# Mutations in a minibinder against a phosphate ABC transporter substrate-binding protein

The target is the phosphate ABC transporter substrate-binding protein from Catenovulum maritimum.

Target sequence: MIVNKNNPISSMSKQEIIYIYTGRLMAFSNGEQAQPIDLYDGSQEKATFYKITTGKRLSQINSYWAKLSFTGRLKPPLALETQQAAVEYVVNNANAIAYIDEKYLTDDVKVVFRLDS

Starting binder sequence: QILSMDEYAYKELKEAVEEKIRKGDVKGTRKKVKFLDKHYKDFDDEKVRKQAKELLEEAKRQLRIIKRFGGGGGNENN

This is the structural model for those sequences.
């Protein structure tokens, strides 16, 4: 899990991350608003992320967001096509958080949690 | 208190349904009833699924009431 280098948060718990990704928490621990970044459903990284963090398949996550999005009050995470696009978004957006494979990691972002397999 | 994903989704859905009913919004309430009818079984948690079914039945009752009295904000003749 990566955040912007200027984000003062240096580490996060698994529970904080999944609460942000499910809309149950809208901010980092310092009160600053969080923008979770997702990948498209064809991504193996997306499926792995939600399986590790929630124990759920992507169809269950999509069903959850269908119910919440219907309320008109909550938005799902912002989906990007590639992990490179996710890294670039995090570099350019102070409030972003994203999951990526370690091979896309650069010095321009900060690691706050590792999804060890 | 920490809510599960199902509990949280239900809470938000219930609030949205109840808001439309309170406003007497016939079209809005009908949309919520239609969505609930399609999706109340999609909750994995049995307790939450039962609550969603109960909400569906209550929303159907309220829809009949607000239709009968012409809705709160858009009364037209007849």
């Amino acid at each position: 899990m990566i955040v912007n280098k200027n984000n003062p948060i240096s580490s996060m718990s698994k529970q904080e991350i999944i609460y942000i990704y499910t809309g149950r928490l809208m901010a980092f621990s310092n009160g600053e608003q969080a923008q979770p970044i997702d990948l498209y459903d064809g991504s193996q990284e997306k499926a792995t992320f939600y399986k590790i963090t929630t124990g759920k398949r992507l169809s269950q996550i999509n069903s959850y967001w269908a119910k919440l999005s219907f309320t008109g009050r909550l938005k799902p995470p912002l989906a990007l096509e590639t992990q490179q696009a996710a890294v670039e978004y995090v570099v350019n957006n102070a409030n972003a958080i994203a999951y990526i494979d370690e091979k896309y990691l650069t010095d321009d972002v900060k690691v706050v949690f590792r999804l060890d397999s | 208190q920490i809510l599960s994903m199902d509990e949280y989704a239900y809470k938000e859905l219930k609030e949205a349904v109840e808001e439309k009913i309170r406003k007497g919004d016939v079209k809005g309430t009908r949309k919520k009833v239609k969505f609930l009818d399609k999706h109340y079984k999609d909750f994995d948690d049995e307790k939450v699924r039962k609550q969603a079914k109960e909400l569906l039945e209550e929303a159907k009752r309220q829809l009949r009431i607000i239709k009968r009295f012409g809705g709160g904000g858009g009364n037209e003749n007849n």

All structures and binding effects described here are computed predictions; none has been measured.

## The N-terminal loop and helix 1

For L to G at position 3 with M to L at position 5, the model expects binding to fall relative to the starting binder. Originally, binder L3 in the N-terminal loop makes a backbone hydrogen bond to target R24, and binder M5 in helix 1 lies against target T22, T54, K56 and Y64. The mutant cannot be placed reliably, so its contacts are unknown. Glycine may loosen the loop, and branched leucine may fit less well than flexible methionine.

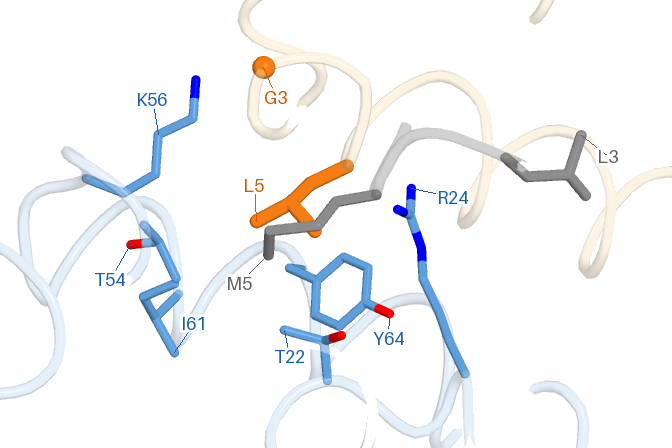
L to G at position 3 and M to L at position 5 near target T22, R24, T54, K56 and Y64, with old side chains gray, new ones orange and target residues blue. Throughout, dashed lines are the polar contacts of just the one model drawn; the text follows the consensus of the predictions, so the two can differ.

If we introduce I to L at position 2 and Y to F at position 8, the prediction is tighter binding. Binder L2 touches target Y19 as isoleucine did. In helix 1, binder F8 gives up tyrosine's hydrogen bond to the backbone of target G23 but still rests on target G23, R24, L68 and L74. The ring therefore seems sufficient on this partly nonpolar patch, although either mutation could supply the gain. This mutant becomes the current lead.

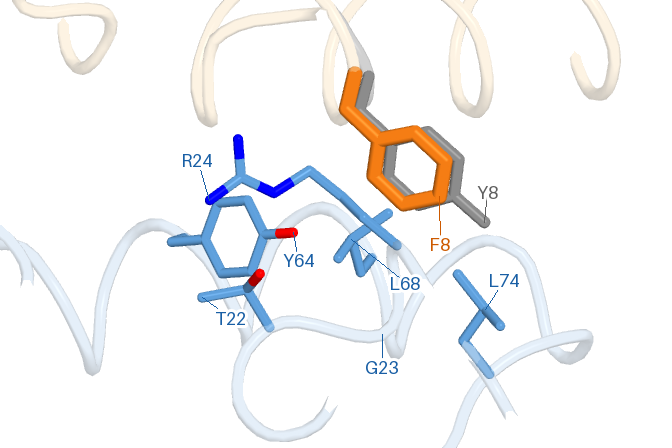
Y to F at position 8, with target G23, R24, L68 and L74.

The binder with E to Q at position 12 and L to M at position 13 is predicted to bind about as avidly as the current lead. Neutral Q12 in helix 1 loses the salt bridge to target R73 but preserves packing against target L68 and L74. Binder M13 touches target K67, whereas leucine also reached target T71. The lost contacts appear dispensable or compensated, and neither mutation is kept.

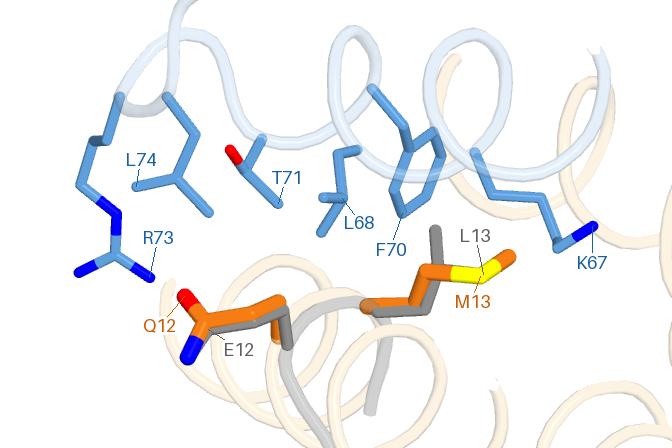
E to Q at position 12 and L to M at position 13, with target K67, L68, T71, R73 and L74.

Combining M to E at position 5 with F to W at position 43 is likely a large setback for predicted binding. In the current lead, M5 sits among target T22, T54, K56 and Y64, and the binder's loop residue F43 leans on target K67. No trustworthy arrangement emerges for the mutant. Burying a charge in methionine's place is a plausible cost, but the bulkier tryptophan may also contribute.

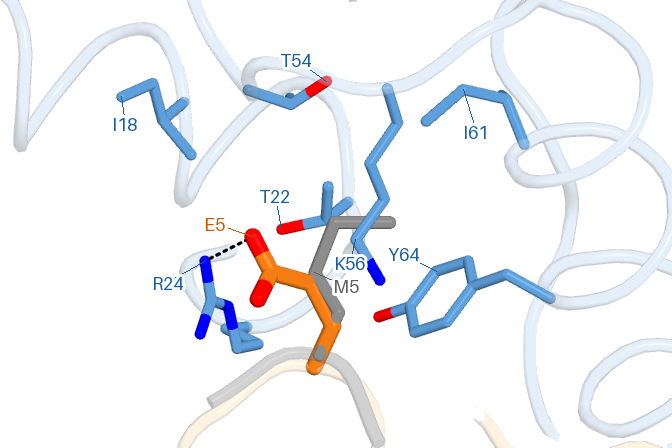
M to E at position 5, with target T22, T54, K56 and Y64.

The binder bearing A to V at position 9 and A to S at position 16 outperforms the current lead in the prediction. Binder V9 adds target K67 to alanine's contacts with target Y64 and L68, while binder S16 stays against target T71. Elsewhere, binder D42 gains a backbone hydrogen bond to target K67, and binder M5, L13 and D44 lose their contacts with target T54, K67 and Q60, respectively. Valine may fill the nonpolar space more completely, though its effect is not isolated. Both mutations are carried forward.

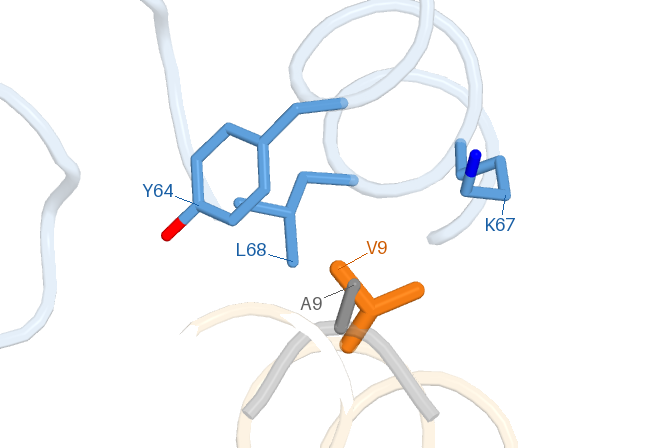
A to V at position 9, with target Y64, K67 and L68.

As modelled, the binder bearing L to F at position 2 and L to M at position 3 engages the target about as tightly as the current lead does. Binder residue 2 moves from target Y19 to target Q15, and binder Q1 gains a backbone hydrogen bond to that tyrosine. Binder M3 retains the backbone bond to target R24, which need not depend on a particular side chain. Binder M5 and D44 recover target T54 and Q60, respectively, without net benefit, and the current lead stands.

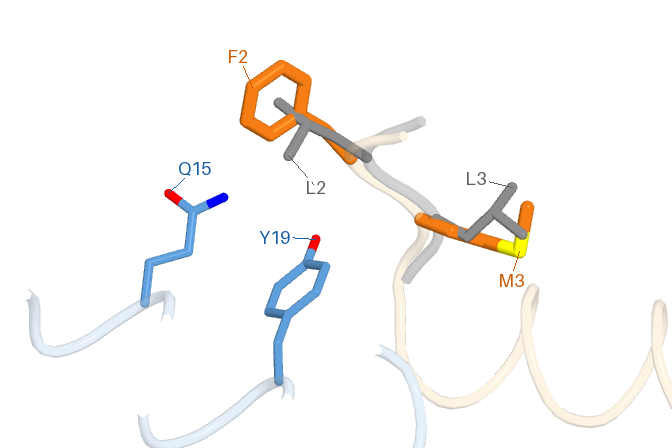
L to F at position 2 and L to M at position 3, with target Q15 and Y19.

## Helices 2 and 3

For K to R at position 31, the model expects binding to hold. Either side chain at this helix 2 position only grazes target F70, so exchanging one positive residue for another probably changes little. The mutation is not retained.

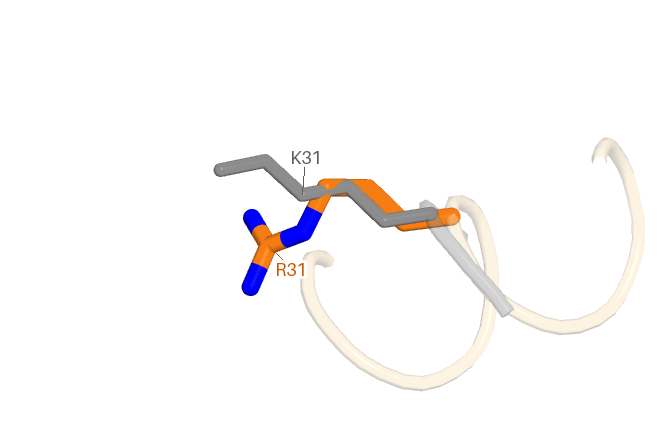
K to R at position 31, with no target residue near enough to be drawn.

If we introduce K to R at position 32, we see tighter computed binding. Binder K32 in helix 2 lies against target F70 and hydrogen bonds to its backbone; arginine keeps only the packing. Binder M5 regains target T54, while binder D42 loses its backbone bond to target K67. As the sole mutation, arginine accounts for the gain, perhaps because its flat guanidinium group suits an aromatic neighbor. It joins the current lead.

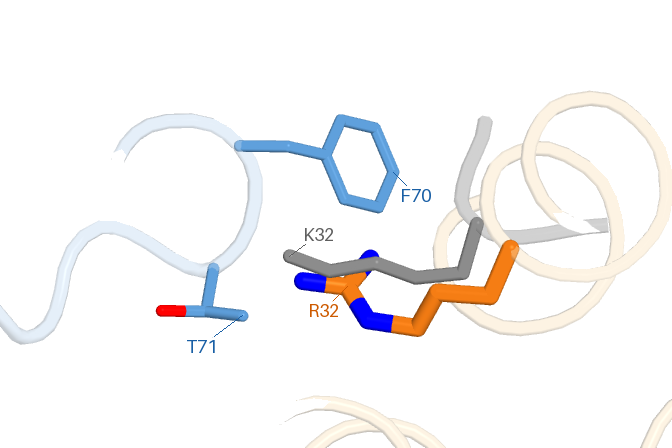
K to R at position 32, with target F70 and T71.

The binder with A to M at position 52 and L to Y at position 63 should, by prediction, bind more avidly than the current lead. Neither helix 3 position contacts the target consistently, before or after, so direct contacts do not explain the result. Binder D42, however, now engages target K67 through packing, a salt bridge and a backbone hydrogen bond. The larger side chains may adjust the binder's fold and thereby position this loop. Both are carried forward.

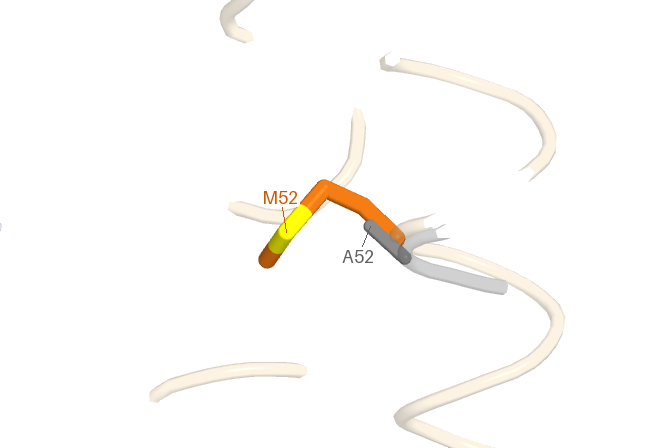
A to M at position 52, with no target residue close enough to appear.

## Helix 1 and the loop after helix 2

Pairing M to I at position 5 with V to A at position 9 is likely a major setback for computed binding. Binder I5 keeps target K56 and Y64 but no longer reaches T22 or T54. Binder A9 keeps target Y64 and loses K67 and L68. A new contact between binder L13 and target K67 evidently does not compensate. Both shorter side chains probably leave the surface around target Y64 underfilled.

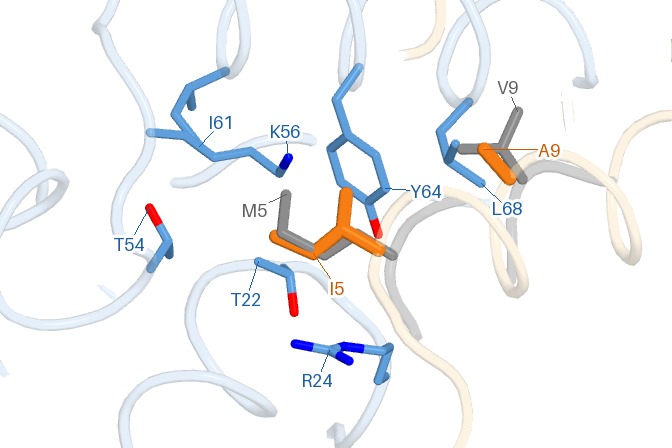
M to I at position 5 and V to A at position 9, with target T22, T54, K56, Y64 and L68.

The binder bearing L to Y at position 13 and E to Y at position 19 is predicted to underperform the current lead by a wide margin. Binder L13 only brushes target K67, F70 and T71, whereas tyrosine presses against them and hydrogen bonds to the K67 backbone. Binder Y19, though, forfeits glutamate's salt bridge to target R73. Binder R32 also leaves target F70, and binder D42 loses its packing and salt bridge with target K67. The added bulk may displace interactions worth more than those it creates.

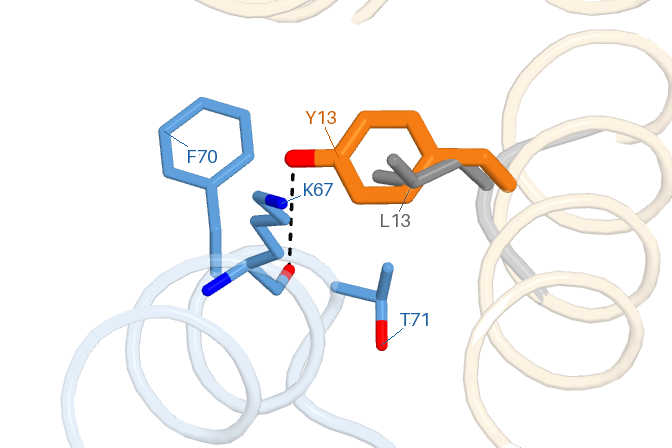
L to Y at position 13, with target K67, F70 and T71.

In the model, the binder bearing E to N at position 19 and F to H at position 43 engages the target less tightly than the current lead does. Neutral N19 in the binder cannot maintain the salt bridge to target R73. Binder H43 still touches target K67 and adds a hydrogen bond to it, but neighboring D42 loses its packing and salt bridge with that lysine. The lost charge pairs may outweigh the new bond.

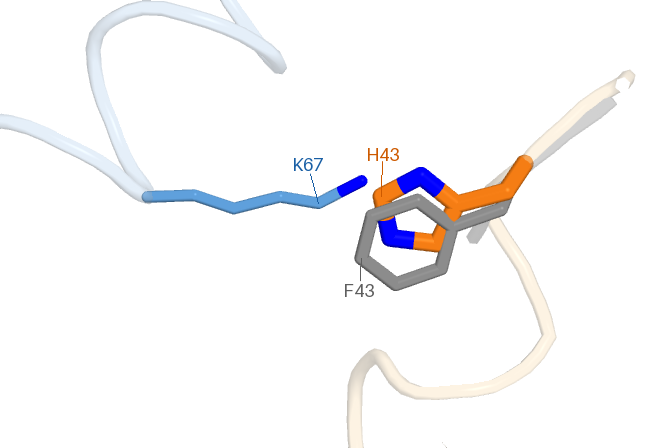
F to H at position 43, with target K67.

For S to Q at position 4 with D to S at position 42, the model expects binding to fall. Binder residue 4 remains at the edge of target R24. Binder S42 offers target K67 only a hydrogen bond, replacing aspartate's salt bridge, packing and backbone bond. Binder D44 also loses its salt bridge to target K56, although binder K31 gains target F70. Weaker charge pairing along the loop is the likelier cause.

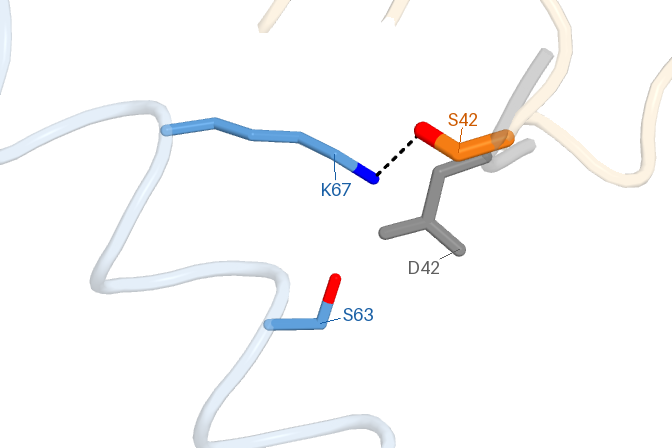
D to S at position 42, with target S63 and K67.

If we introduce F to D at position 43, the predicted result is looser binding. Aspartate trades the ring's packing against target K67 for a salt bridge. Meanwhile, binder D42 loses its backbone bond to that lysine, and binder E19 and D44 lose their salt bridges to target R73 and K56, respectively. An extra acid between binder D42 and D44 may distort the loop by repulsion, whereas phenylalanine can cover the lysine's hydrocarbon stem.

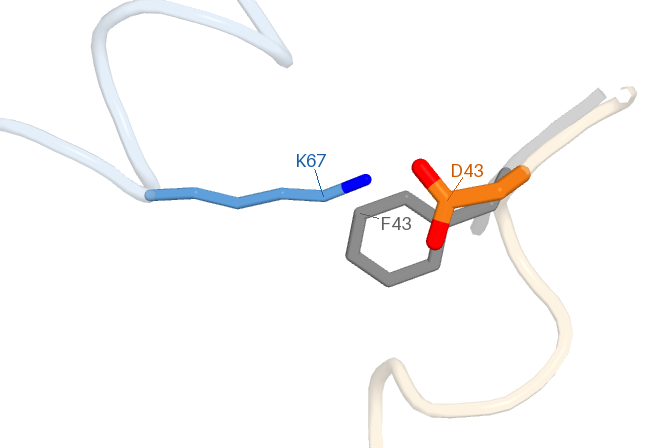
F to D at position 43, with target K67.

The binder with S to Q at position 4 and V to S at position 9 is expected to bind far less avidly than the current lead. Binder Q4, like serine, makes only glancing contact with target R24. Binder S9 skims target Y64 and L68, where valine packed against both and against K67. Binder M5, E19 and D42 also lose contacts, while L13 gains target T71. A small polar residue probably suits this nonpolar patch poorly, although a cost from Q4 cannot be excluded.

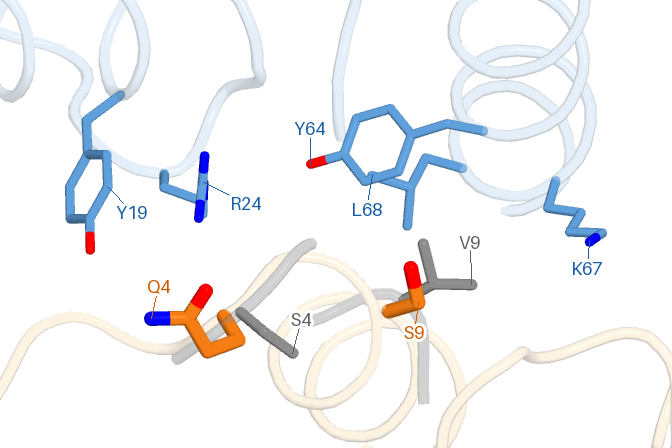
S to Q at position 4 and V to S at position 9, with target R24, Y64, K67 and L68.

## The target surface from K67 to R73

Combining E to Q at position 15 with S to Y at position 16 is likely a severe setback for modelled binding. Binder Q15 loses the salt bridge to target R73, while binder Y16 touches target T71 as serine did. Binder E19 also parts from target R73, and binder D42 stops packing against target K67. Removing the charge, perhaps together with crowding by tyrosine, appears to undo the helix's pairing with the arginine.

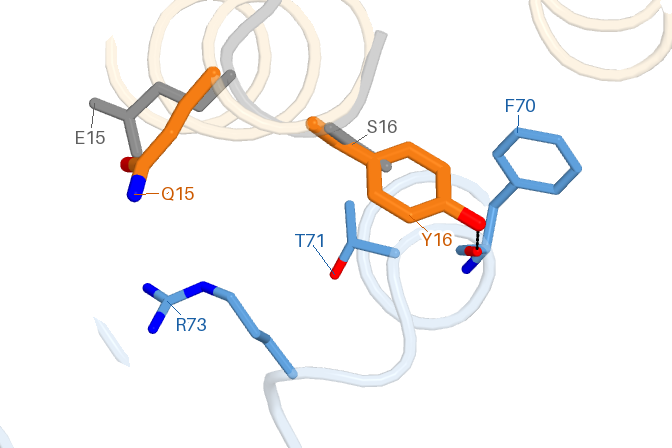
E to Q at position 15 and S to Y at position 16, with target F70, T71 and R73.

The binder bearing S to A at position 16 and D to L at position 42 greatly underperforms the current lead in the calculation. Binder A16 still meets target T71. Binder L42 keeps the backbone bond to target K67 but loses the salt bridge and packing, and binder E19 loses its bridge to target R73. As with serine at position 42, the missing charge is a plausible cause, though the change at position 16 may share responsibility.

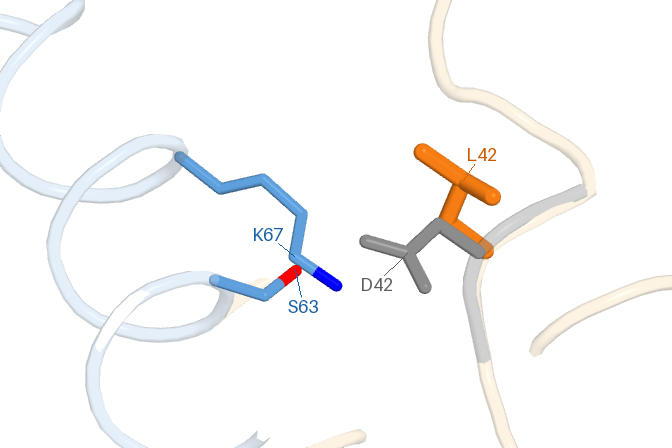
D to L at position 42, with target S63 and K67.

The binder bearing F to V at position 35 is predicted to engage the target less tightly than the current lead does. Binder F35 in helix 2 spans target K67 and F70, whereas valine reaches only F70. Binder L13 and K31 settle onto target F70 and binder H39 onto target K67, while binder M5 and D44 lose contacts with target T54 and Q60 that come and go among these models. The rearrangement apparently cannot replace the broad aromatic ring.

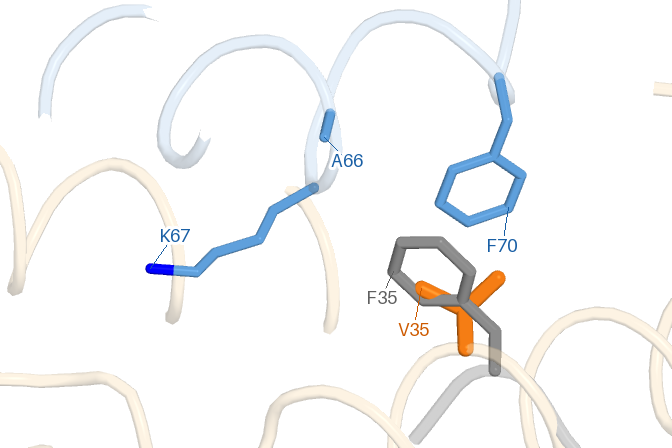
F to V at position 35, with target A66, K67 and F70.

## The whole interface

The best design carries I to L at position 2, Y to F at position 8, A to V at position 9, A to S at position 16, K to R at position 32, A to M at position 52 and L to Y at position 63. It is predicted to bind far better than the starting binder, and its interface is modelled with confidence.

Final binder sequence: QLLSMDEFVYKELKESVEEKIRKGDVKGTRKRVKFLDKHYKDFDDEKVRKQMKELLEEAKRQYRIIKRFGGGGGNENN

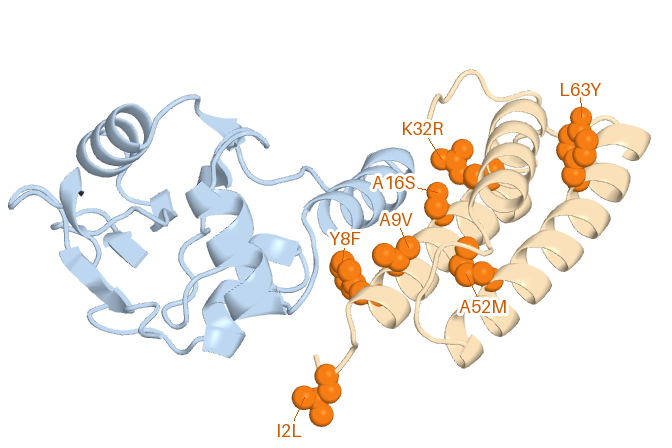
The final complex, with the target pale blue, the binder pale orange and side chains that differ from the start as orange spheres.

The predictions favor a nonpolar face on helix 1 over target Y64, L68 and L74, with long, flexible methionine at binder position 5, an aromatic ring at 8 and valine at 9. Around target K67 and F70, they favor arginine at binder position 32 and phenylalanine at 35 and 43, each supported by a single mutation. The other preferences are inferred from paired mutations or contacts. They include acids at binder positions 15 and 19 for target R73, at 42 for target K67 and at 44 for target K56, and a small serine at 16 against target T71. Binder M52 and Y63 may help indirectly.

The predictions disfavor branched or charged replacements at binder position 5, smaller residues at 9 or 35, an acid at 43, and removal of the charge at 15, 19 or 42. Bulky residues at 13 or 16 also warrant caution, since they may disturb the surrounding salt bridges even while making contacts of their own.